# Mutational analysis of a minibinder against a *Zhongshania marina* GST C-terminal domain

The target is a GST C-terminal domain-containing protein from *Zhongshania marina*, of which the sequence used here may be a single domain.

Target sequence: MHYLSLQIINWAGFVERLLFFEQYSHEPYIATLRFWISILKDKQANLSQIEQRMPLGYAALNVMESHLKDRDFFAGNAYSVADIALYAYTHVAEEGEYDLSTYKHIKRWFSRIESQAAYMPIVKI

The binder is a 64-residue miniprotein that presents two helices to the target.

Starting sequence: MIEKLIEKYASPFFWQIEEAKEFIEDNGNIDPEEVKKMYEILEKSRQRHEDFFEAIRPPEDKDQ

Structure prediction before any mutation:
């Protein structure tokens, strides 16, 4: 296996795997808790689903935290669509009552994204 | 009412779509096959959001 060929193939496939991670392992547990708790504001009616999903949302955040330990961005040292995909629901995860206080690499990653020259906050209308 | 809740739920997804389009436009030398894969994944995300909207829609009208 050649180093340059592996790096090129791995980058493209790696970005694709990160996008699928967001769709199937991250968003279903983070976005839905945000919906029930902060948007619908009916935590009690959905308590069973919240209790079932919250550990899986933390599992996703733990994967992200570990991945960012030695990387500035998800696909390496450069901002990419992988960061765009994961940032969208992660930066509002506390609205689903996820405690991000111990996720120092994720919080530094928020700052790196939010300092991009073209950054636009999601709730601007 | 329910449309407003759906919009609030999906606002980060709308941000994803717009930012991904801008990233692709700003990086015009991205391999077209990678762009195609990115749009395929975004389309699956759109479908998943649509499925969620349908699942939370109240079953108010039960036609006999």
């Amino acid at each position: 296996m050649h180093y340059l060929s592996l790096q090129i193939i791995n980058w493209a496939g790696f970005v694709e795997r990160l996008l699928f991670f967001e769709q199937y392992s991250h968003e279903p547990y983070i976005a839905t808790l945000r919906f029930w708790i902060s948007i619908l504001k009916d935590k009690q009616a959905n308590l069973s689903q919240i209790e079932q999903r919250m550990p899986l949302g933390y599992a996703a955040l733990n994967v992200m935290e570990s991945h960012l330990k030695d990387r500035d961005f998800f696909a390496g040292n450069a901002y990419s669509v992988a960061d765009i995909a994961l940032y969208a629901y992660t930066h509002v995860a506390e609205e689903g009552e996820y405690d991000l206080s111990t996720y120092k690499h994720i919080k530094r990653w928020f700052s790196r994204i939010e300092s991009q020259a073209a950054y636009m906050p999601i709730v601007k209308i | 009412m329910i449309e407003k809740l759906i919009e609030k739920y999906a606002s980060p997804f709308f941000w994803q779509i717009e930012e991904a389009k801008e990233f692709i436009e700003d990086n015009g030398n991205i391999d077209p096959e990678e762009v195609k894969k990115m749009y395929e994944i975004l389309e699956k995300s759109r479908q998943r959001h649509e499925d969620f909207f349908e699942a939370i829609r109240p079953p108010e009208d039960k036609d006999q």

The site is mostly helical. It includes a largely nonpolar stretch of the target formed by V81, I84, A85, Y87, A88 and Y89, with M120 and I122 on a nearby loop. Other parts run from W11 to E27, where polar and nonpolar side chains mix, and from A31 to L40. All structures and outcomes below are computational predictions, and none is an experimental measurement. Mutations always refer to the binder.

## I2->S/E18->R

Carrying I2->S/E18->R, the binder is predicted to bind better than the starting design. Position 2 makes no stable contact with either side chain, and R18, in helix 1, only grazes target M120, which E18 did not reach. Binder L5 loses its contact with target I39. These small shifts do not explain the gain, but both mutations are carried forward.

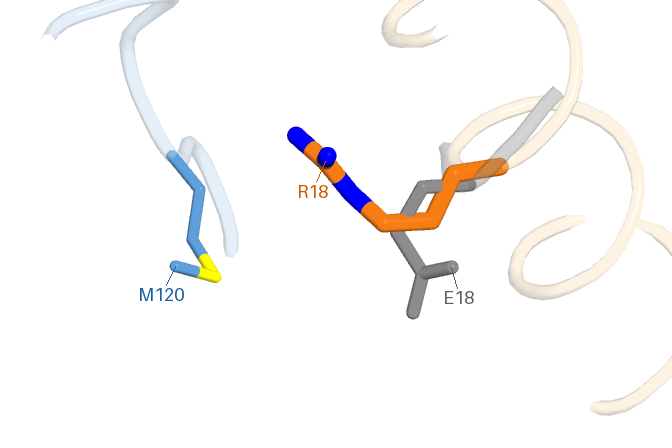
E18->R beside target M120, with the old side chain in gray, the new one in orange and the target in blue. Each close-up shows one of several predicted models, with close polar atoms joined by dashes; only those that persist from model to model count as bonds in the text.

## P12->F/W15->R

The P12->F/W15->R change seems to hurt predicted binding severely, leaving no reliable placement for the binder. In helix 1, P12 sat against target R34, A88, Y89 and I122. Binder W15 lay on target I84, Y87, A88, Y119 and I122 and hydrogen-bonded to the backbone of M120. A bulky ring at the first position and a charge at the second could each disrupt this largely nonpolar fit. The pair is discarded.

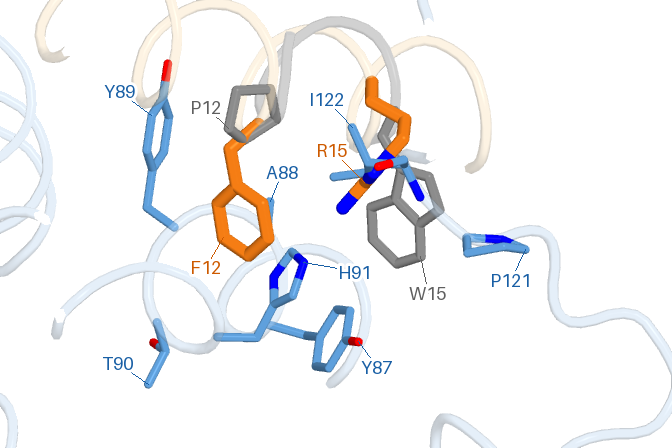
P12->F/W15->R laid onto the earlier design's pose, with target residues including Y87, A88, Y89 and I122.

## I41->E/H49->Y

For I41->E/H49->Y, the prediction is far worse than for the best design so far, again without a dependable pose. In helix 2, I41 rested on target A12 and E16, and H49 hydrogen-bonded to target Y89. Glutamate at 41 would bring a negative charge close to target E16, while tyrosine may be too long to replace the histidine. Either could be responsible, and neither is kept.

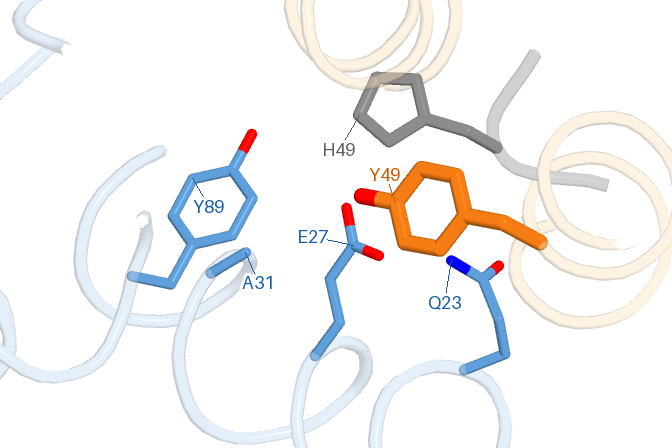
H49->Y near target Q23, E27, A31 and Y89.

## P12->R/E19->Q/F53->Y/I56->R

The P12->R/E19->Q/F53->Y/I56->R variant is expected to engage the target less strongly than the best design so far. Binder R12 still reaches target A88, Y89 and I122, but puts a positive charge beside R34. Likewise, binder R56 trades target T32 and F35 for W36 and approaches target R53. Binder Q19 and Y53 keep their positions' contacts with target I84 and F35, respectively.

Binder R48 gains a salt bridge to target E27, while hydrogen bonds from binder K8 and S45 are lost. Repulsion between like charges plausibly contributes to the decline, and the variant is set aside.

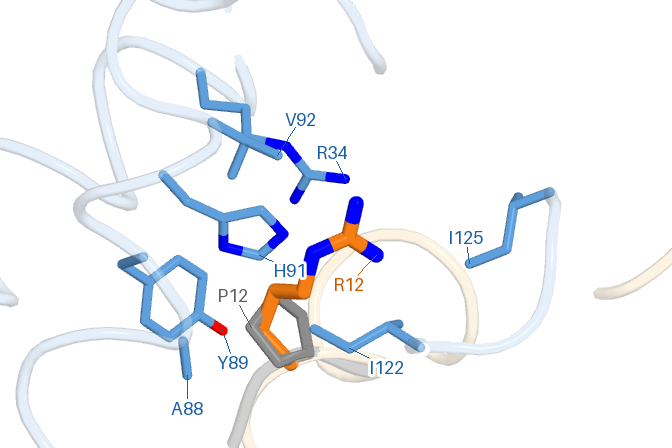
P12->R among target residues including R34, A88, Y89, V92 and I122.

## L5->A/Q16->H

Relative to the best design so far, L5->A/Q16->H makes the modelled interaction stronger. Binder L5 lay against target F35 and L40; A5 merely brushes I39, and binder M1 takes over the vacated contacts. Binder Q16 touched target I84, A85 and A88 and hydrogen-bonded to the A85 backbone, whereas H16 simply rests on A85. The smaller alanine may let the N-terminus settle against the target, though the mutations were not tested separately. Both are adopted.

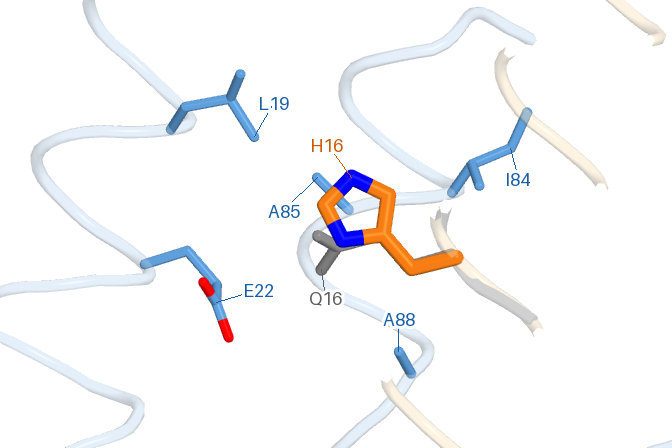
Q16->H near target L19, E22, I84, A85 and A88.

## K8->E/F23->Y

Predicted affinity is reduced with K8->E/F23->Y. Binder E8 behaves as K8 did, touching target I39 and bonding to R34 through its own backbone. Binder Y23 stays on target S80, V81 and I84 but loses the contacts F23 made with W11 and Y79. In helix 2, H49 switches its hydrogen bond from target Y89 to E27. The added hydroxyl at 23 may fit poorly among these mostly nonpolar neighbours, and the pair is dropped.

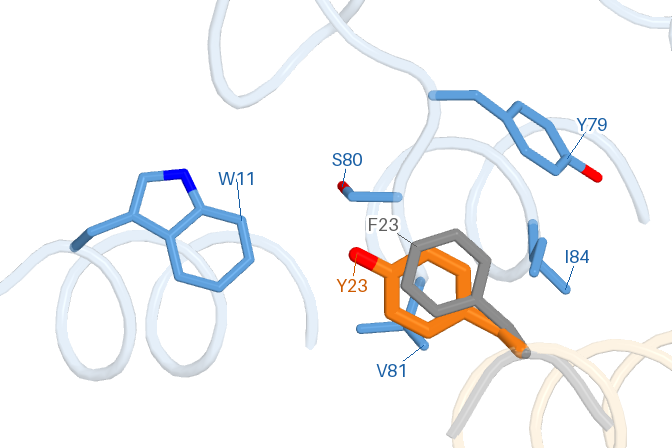
F23->Y with target W11, Y79, S80, V81 and I84.

## K37->F/I56->L

With K37->F/I56->L, the binder is predicted to be impaired. Binder F37 reaches target A12 and E16, where lysine had no stable contact. At the far end of helix 2, L56 retains target T32 and F35 but loses W36, and binder F23 also parts from target W11. The lost aromatic contacts may outweigh the new ones, so that even a swap between isomers could matter. Neither mutation is retained.

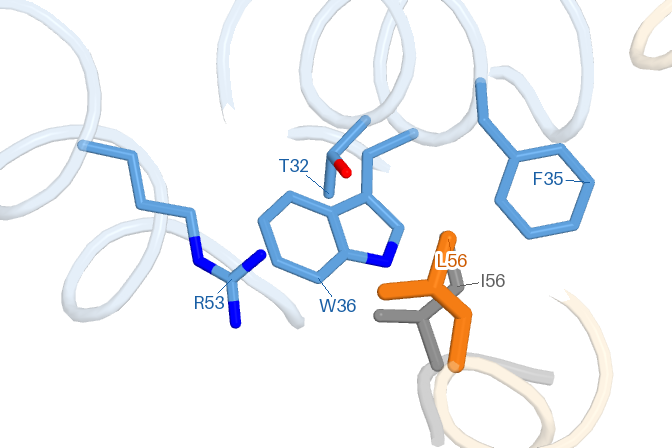
I56->L beside target T32, F35, W36 and R53.

## P12->Y/F23->Y

The P12->Y/F23->Y change appears very damaging to computed binding, and no credible pose remains. The contacts of binder P12 around target A88 and Y89, and of binder F23 around target V81 and I84, can therefore no longer be assigned. Because Y23 was compatible with a bound pose earlier, the large ring replacing the compact proline is the likelier cause. The variant is rejected.

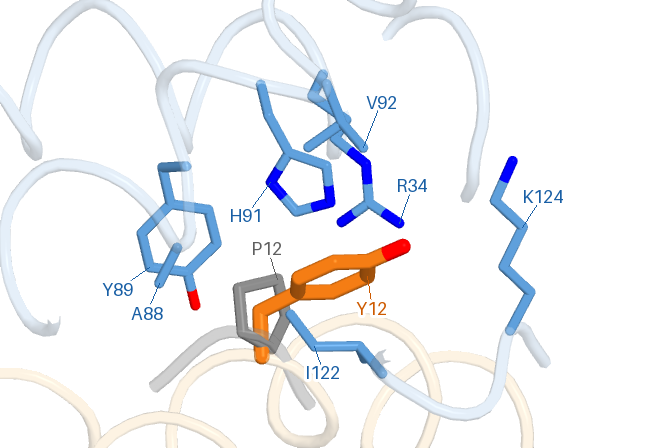
P12->Y with target residues including R34, A88, Y89 and I122.

## K8->N/E34->A/R48->K/I56->E

K8->N/E34->A/R48->K/I56->E is computed to be far worse than the best design so far. Binder N8 preserves the contacts of K8, and A34, like E34, hardly reaches the target. Binder R48 spanned target F20, Q23 and Y24, but K48 contacts only Q23. Binder E56 keeps target F35 while losing T32 and W36, placing a carboxylate where a hydrocarbon met aromatic rings. Both losses may contribute to the large decline, and the set is abandoned.

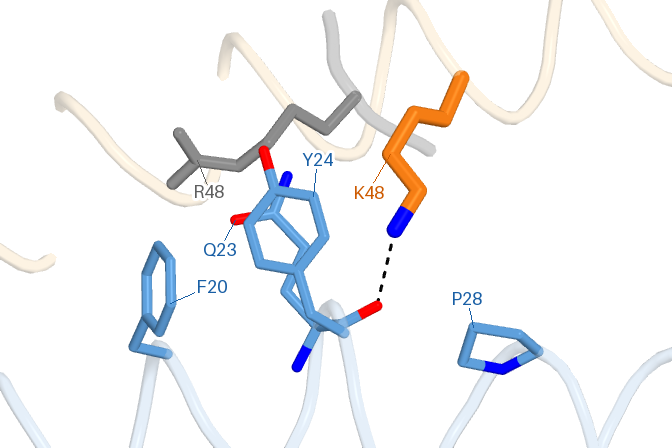
R48->K near target F20, Q23, Y24 and P28.

## K8->E/D31->S/F52->L/P59->R

In the model, the K8->E/D31->S/F52->L/P59->R variant engages the target more strongly than the best design so far. Binder positions 31 and 59 lie in loops without stable contacts, and position 8 keeps its existing ones. The clearest change is in helix 2, where F52 lay on target Q23 and Y24 and L52 instead meets E27, P28 and T32. Binder H49 moves its hydrogen bond from target Y89 to E27, and binder S45 settles against target Q23.

Leucine may suit this surface better, although its effect is not isolated. All four mutations are carried forward, and the success of a set containing E8 points to Y23 as the problem in K8->E/F23->Y.

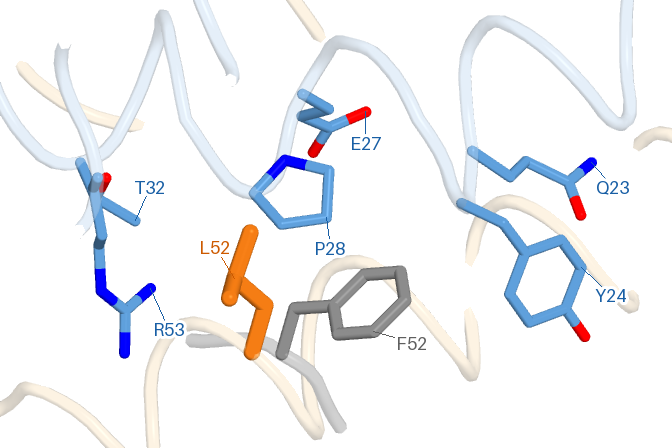
F52->L among target residues including Q23, Y24, E27, P28 and T32.

## F13->W/I30->F

Against the best design so far, F13->W/I30->F leaves the predicted interaction about as strong. Binder W13 leans on target Y89 as F13 did, and F30, in the connecting loop, gains a contact with target W11. Meanwhile binder M38 loses target V15, and binder S45 loses its hydrogen bond to target Q23. Gains and losses may cancel, and the larger rings are not adopted.

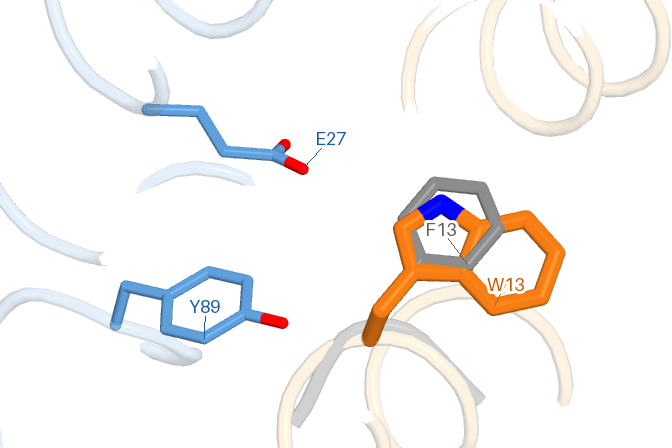
F13->W beside target E27 and Y89.

## S11->I/P12->W

Expected affinity falls sharply with S11->I/P12->W, and the binder cannot be placed with confidence. Binder S11 only skimmed target R34 and I122, while P12 fitted between these residues, A88 and Y89. Isoleucine may add crowding, but every large replacement at position 12 has now accompanied a decline, which suggests that space there is tight. The pair is discarded.

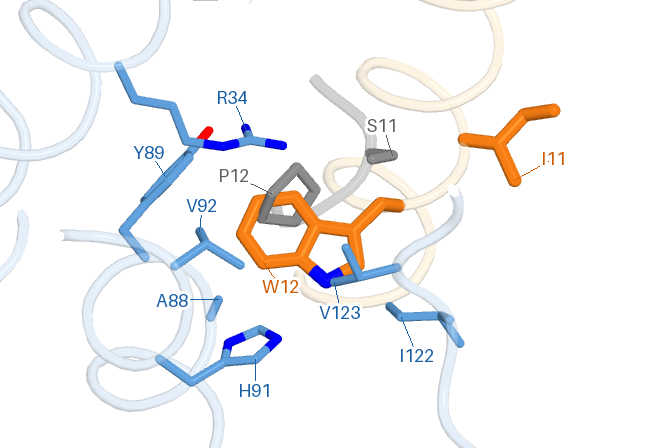
S11->I/P12->W with target residues including R34, A88, Y89 and I122.

## W15->A/E34->D

Carrying W15->A/E34->D, the binder is predicted to be severely impaired. Binder A15 makes no stable contact, forfeiting the indole's packing on target I84, Y87, A88, Y119 and I122 and its hydrogen bond to the M120 backbone. Binder P12 also loses target I122. Position 34 changes less, from touching target I8 to grazing W11. Removal of the tryptophan is the probable cause, and the variant is rejected.

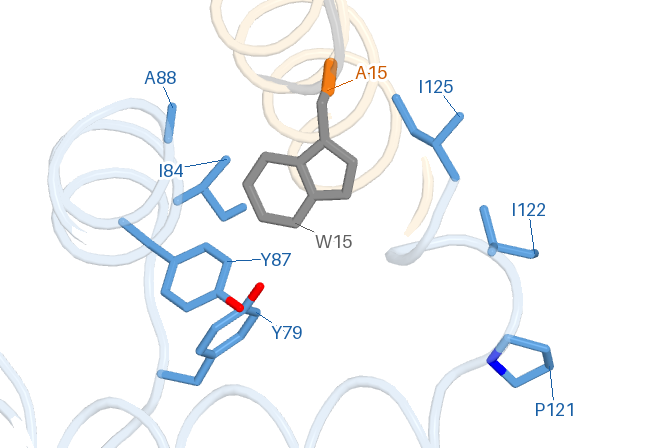
W15->A with target residues including I84, Y87, A88 and I122.

## E34->D/M38->L/I41->T

The E34->D/M38->L/I41->T change seems to help predicted binding. Binder I41 lay against target E16 and L19; T41 keeps L19 and hydrogen-bonds to E16, pairing a hydroxyl with an acidic residue. Binder L38 retains target W11 but gives up V15 and V81, the latter now met by binder A20. Binder D34 shifts from target I8 to A12.

The new hydrogen bond is an attractive explanation, though not an isolated one. All three mutations are kept, and the tolerance of D34 further implicates A15 in the preceding variant.

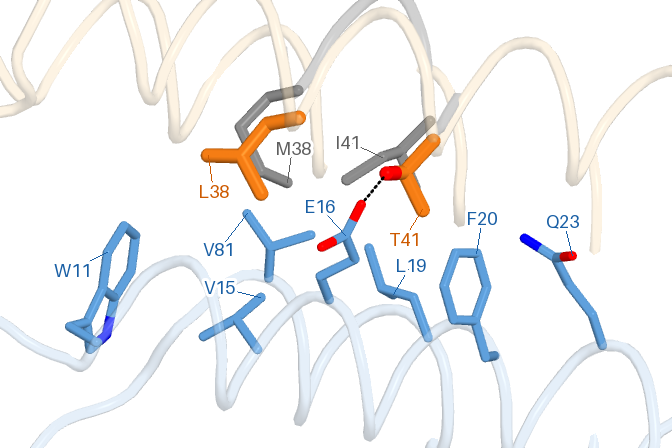
M38->L/I41->T with target residues including W11, V15, E16, L19 and V81.

## A20->S/K44->E/R48->K

A20->S/K44->E/R48->K is computed to be roughly equivalent to the best design so far. Binder S20 stays on target V81, and position 44 remains marginal despite its charge reversal. Binder K48 loses the arginine's packing on target Q23 but keeps Y24 and hydrogen-bonds to it. Lysine thus seems acceptable here, which shifts suspicion toward E56 in the earlier variant containing both. The set is not carried forward.

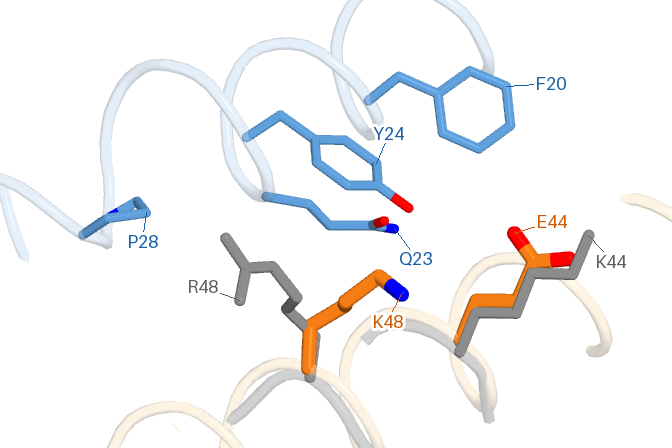
K44->E/R48->K near target F20, Q23, Y24 and P28.

## K37->F/S45->M

The K37->F/S45->M variant is expected to engage the target about as strongly as the best design so far. Binder F37 adds target A12 to the E16 contact that K37 now makes. Binder M45 touches target L19 and Q23 but cannot supply the serine's hydrogen bond to Q23. Extra packing may just offset the lost bond. Neither mutation is kept, and the tolerance of F37 hints that L56 was the liability in K37->F/I56->L.

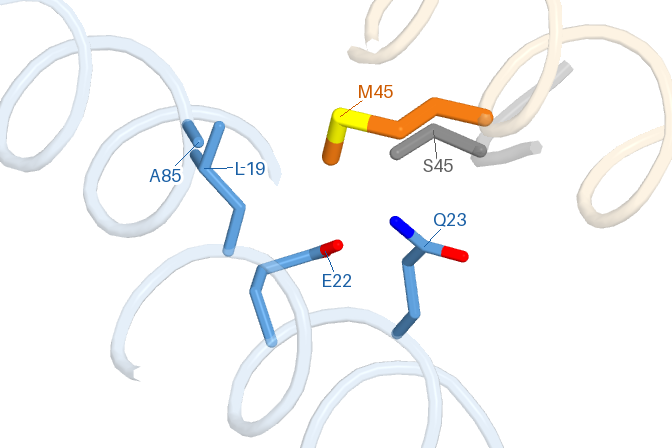
S45->M beside target L19, E22, Q23 and A85.

## The resulting design

The best design overall is the one produced by E34->D/M38->L/I41->T, which also inherits I2->S/E18->R, L5->A/Q16->H and K8->E/D31->S/F52->L/P59->R. It is predicted to bind far better than the starting design, with a confidently modelled interface.

Final sequence: MSEKAIEEYASPFFWHIREAKEFIEDNGNISPEDVKKLYETLEKSRQRHEDLFEAIRPREDKDQ

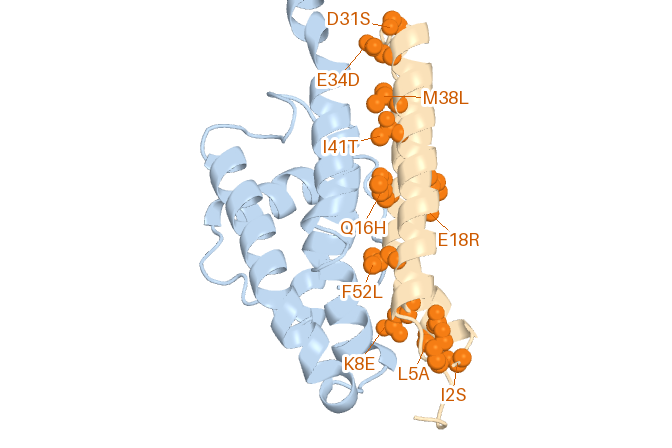
The final complex, with the target in pale blue, the binder in pale orange and side chains that differ from the start as orange spheres.

## What the target wants from a binder

Since mutations were always combined, preferences at single positions are inferences. On binder helix 1, the predictions favor a compact proline at 12 against target A88 and Y89, and tryptophan at 15 to cover target I84, Y87, A88 and I122 while bonding to the M120 backbone. Phenylalanine is preferred to tyrosine at 23, beside target W11 and V81. Position 8 bonds through its backbone and accepts either charge.

On binder helix 2, they favor a hydrogen-bonding threonine at 41 facing target E16, histidine at 49 near target E27, leucine at 52 by target P28 and T32, and isoleucine at 56 against target F35 and W36. Either arginine or lysine appears to serve at 48.

The changes to avoid are bulk at binder position 12, loss of the tryptophan at 15, charge at 56, and like charges brought against target E16, R34 or R53. Larger nonpolar side chains at binder positions 13, 30, 37 and 45 bring no predicted benefit in the combinations tried.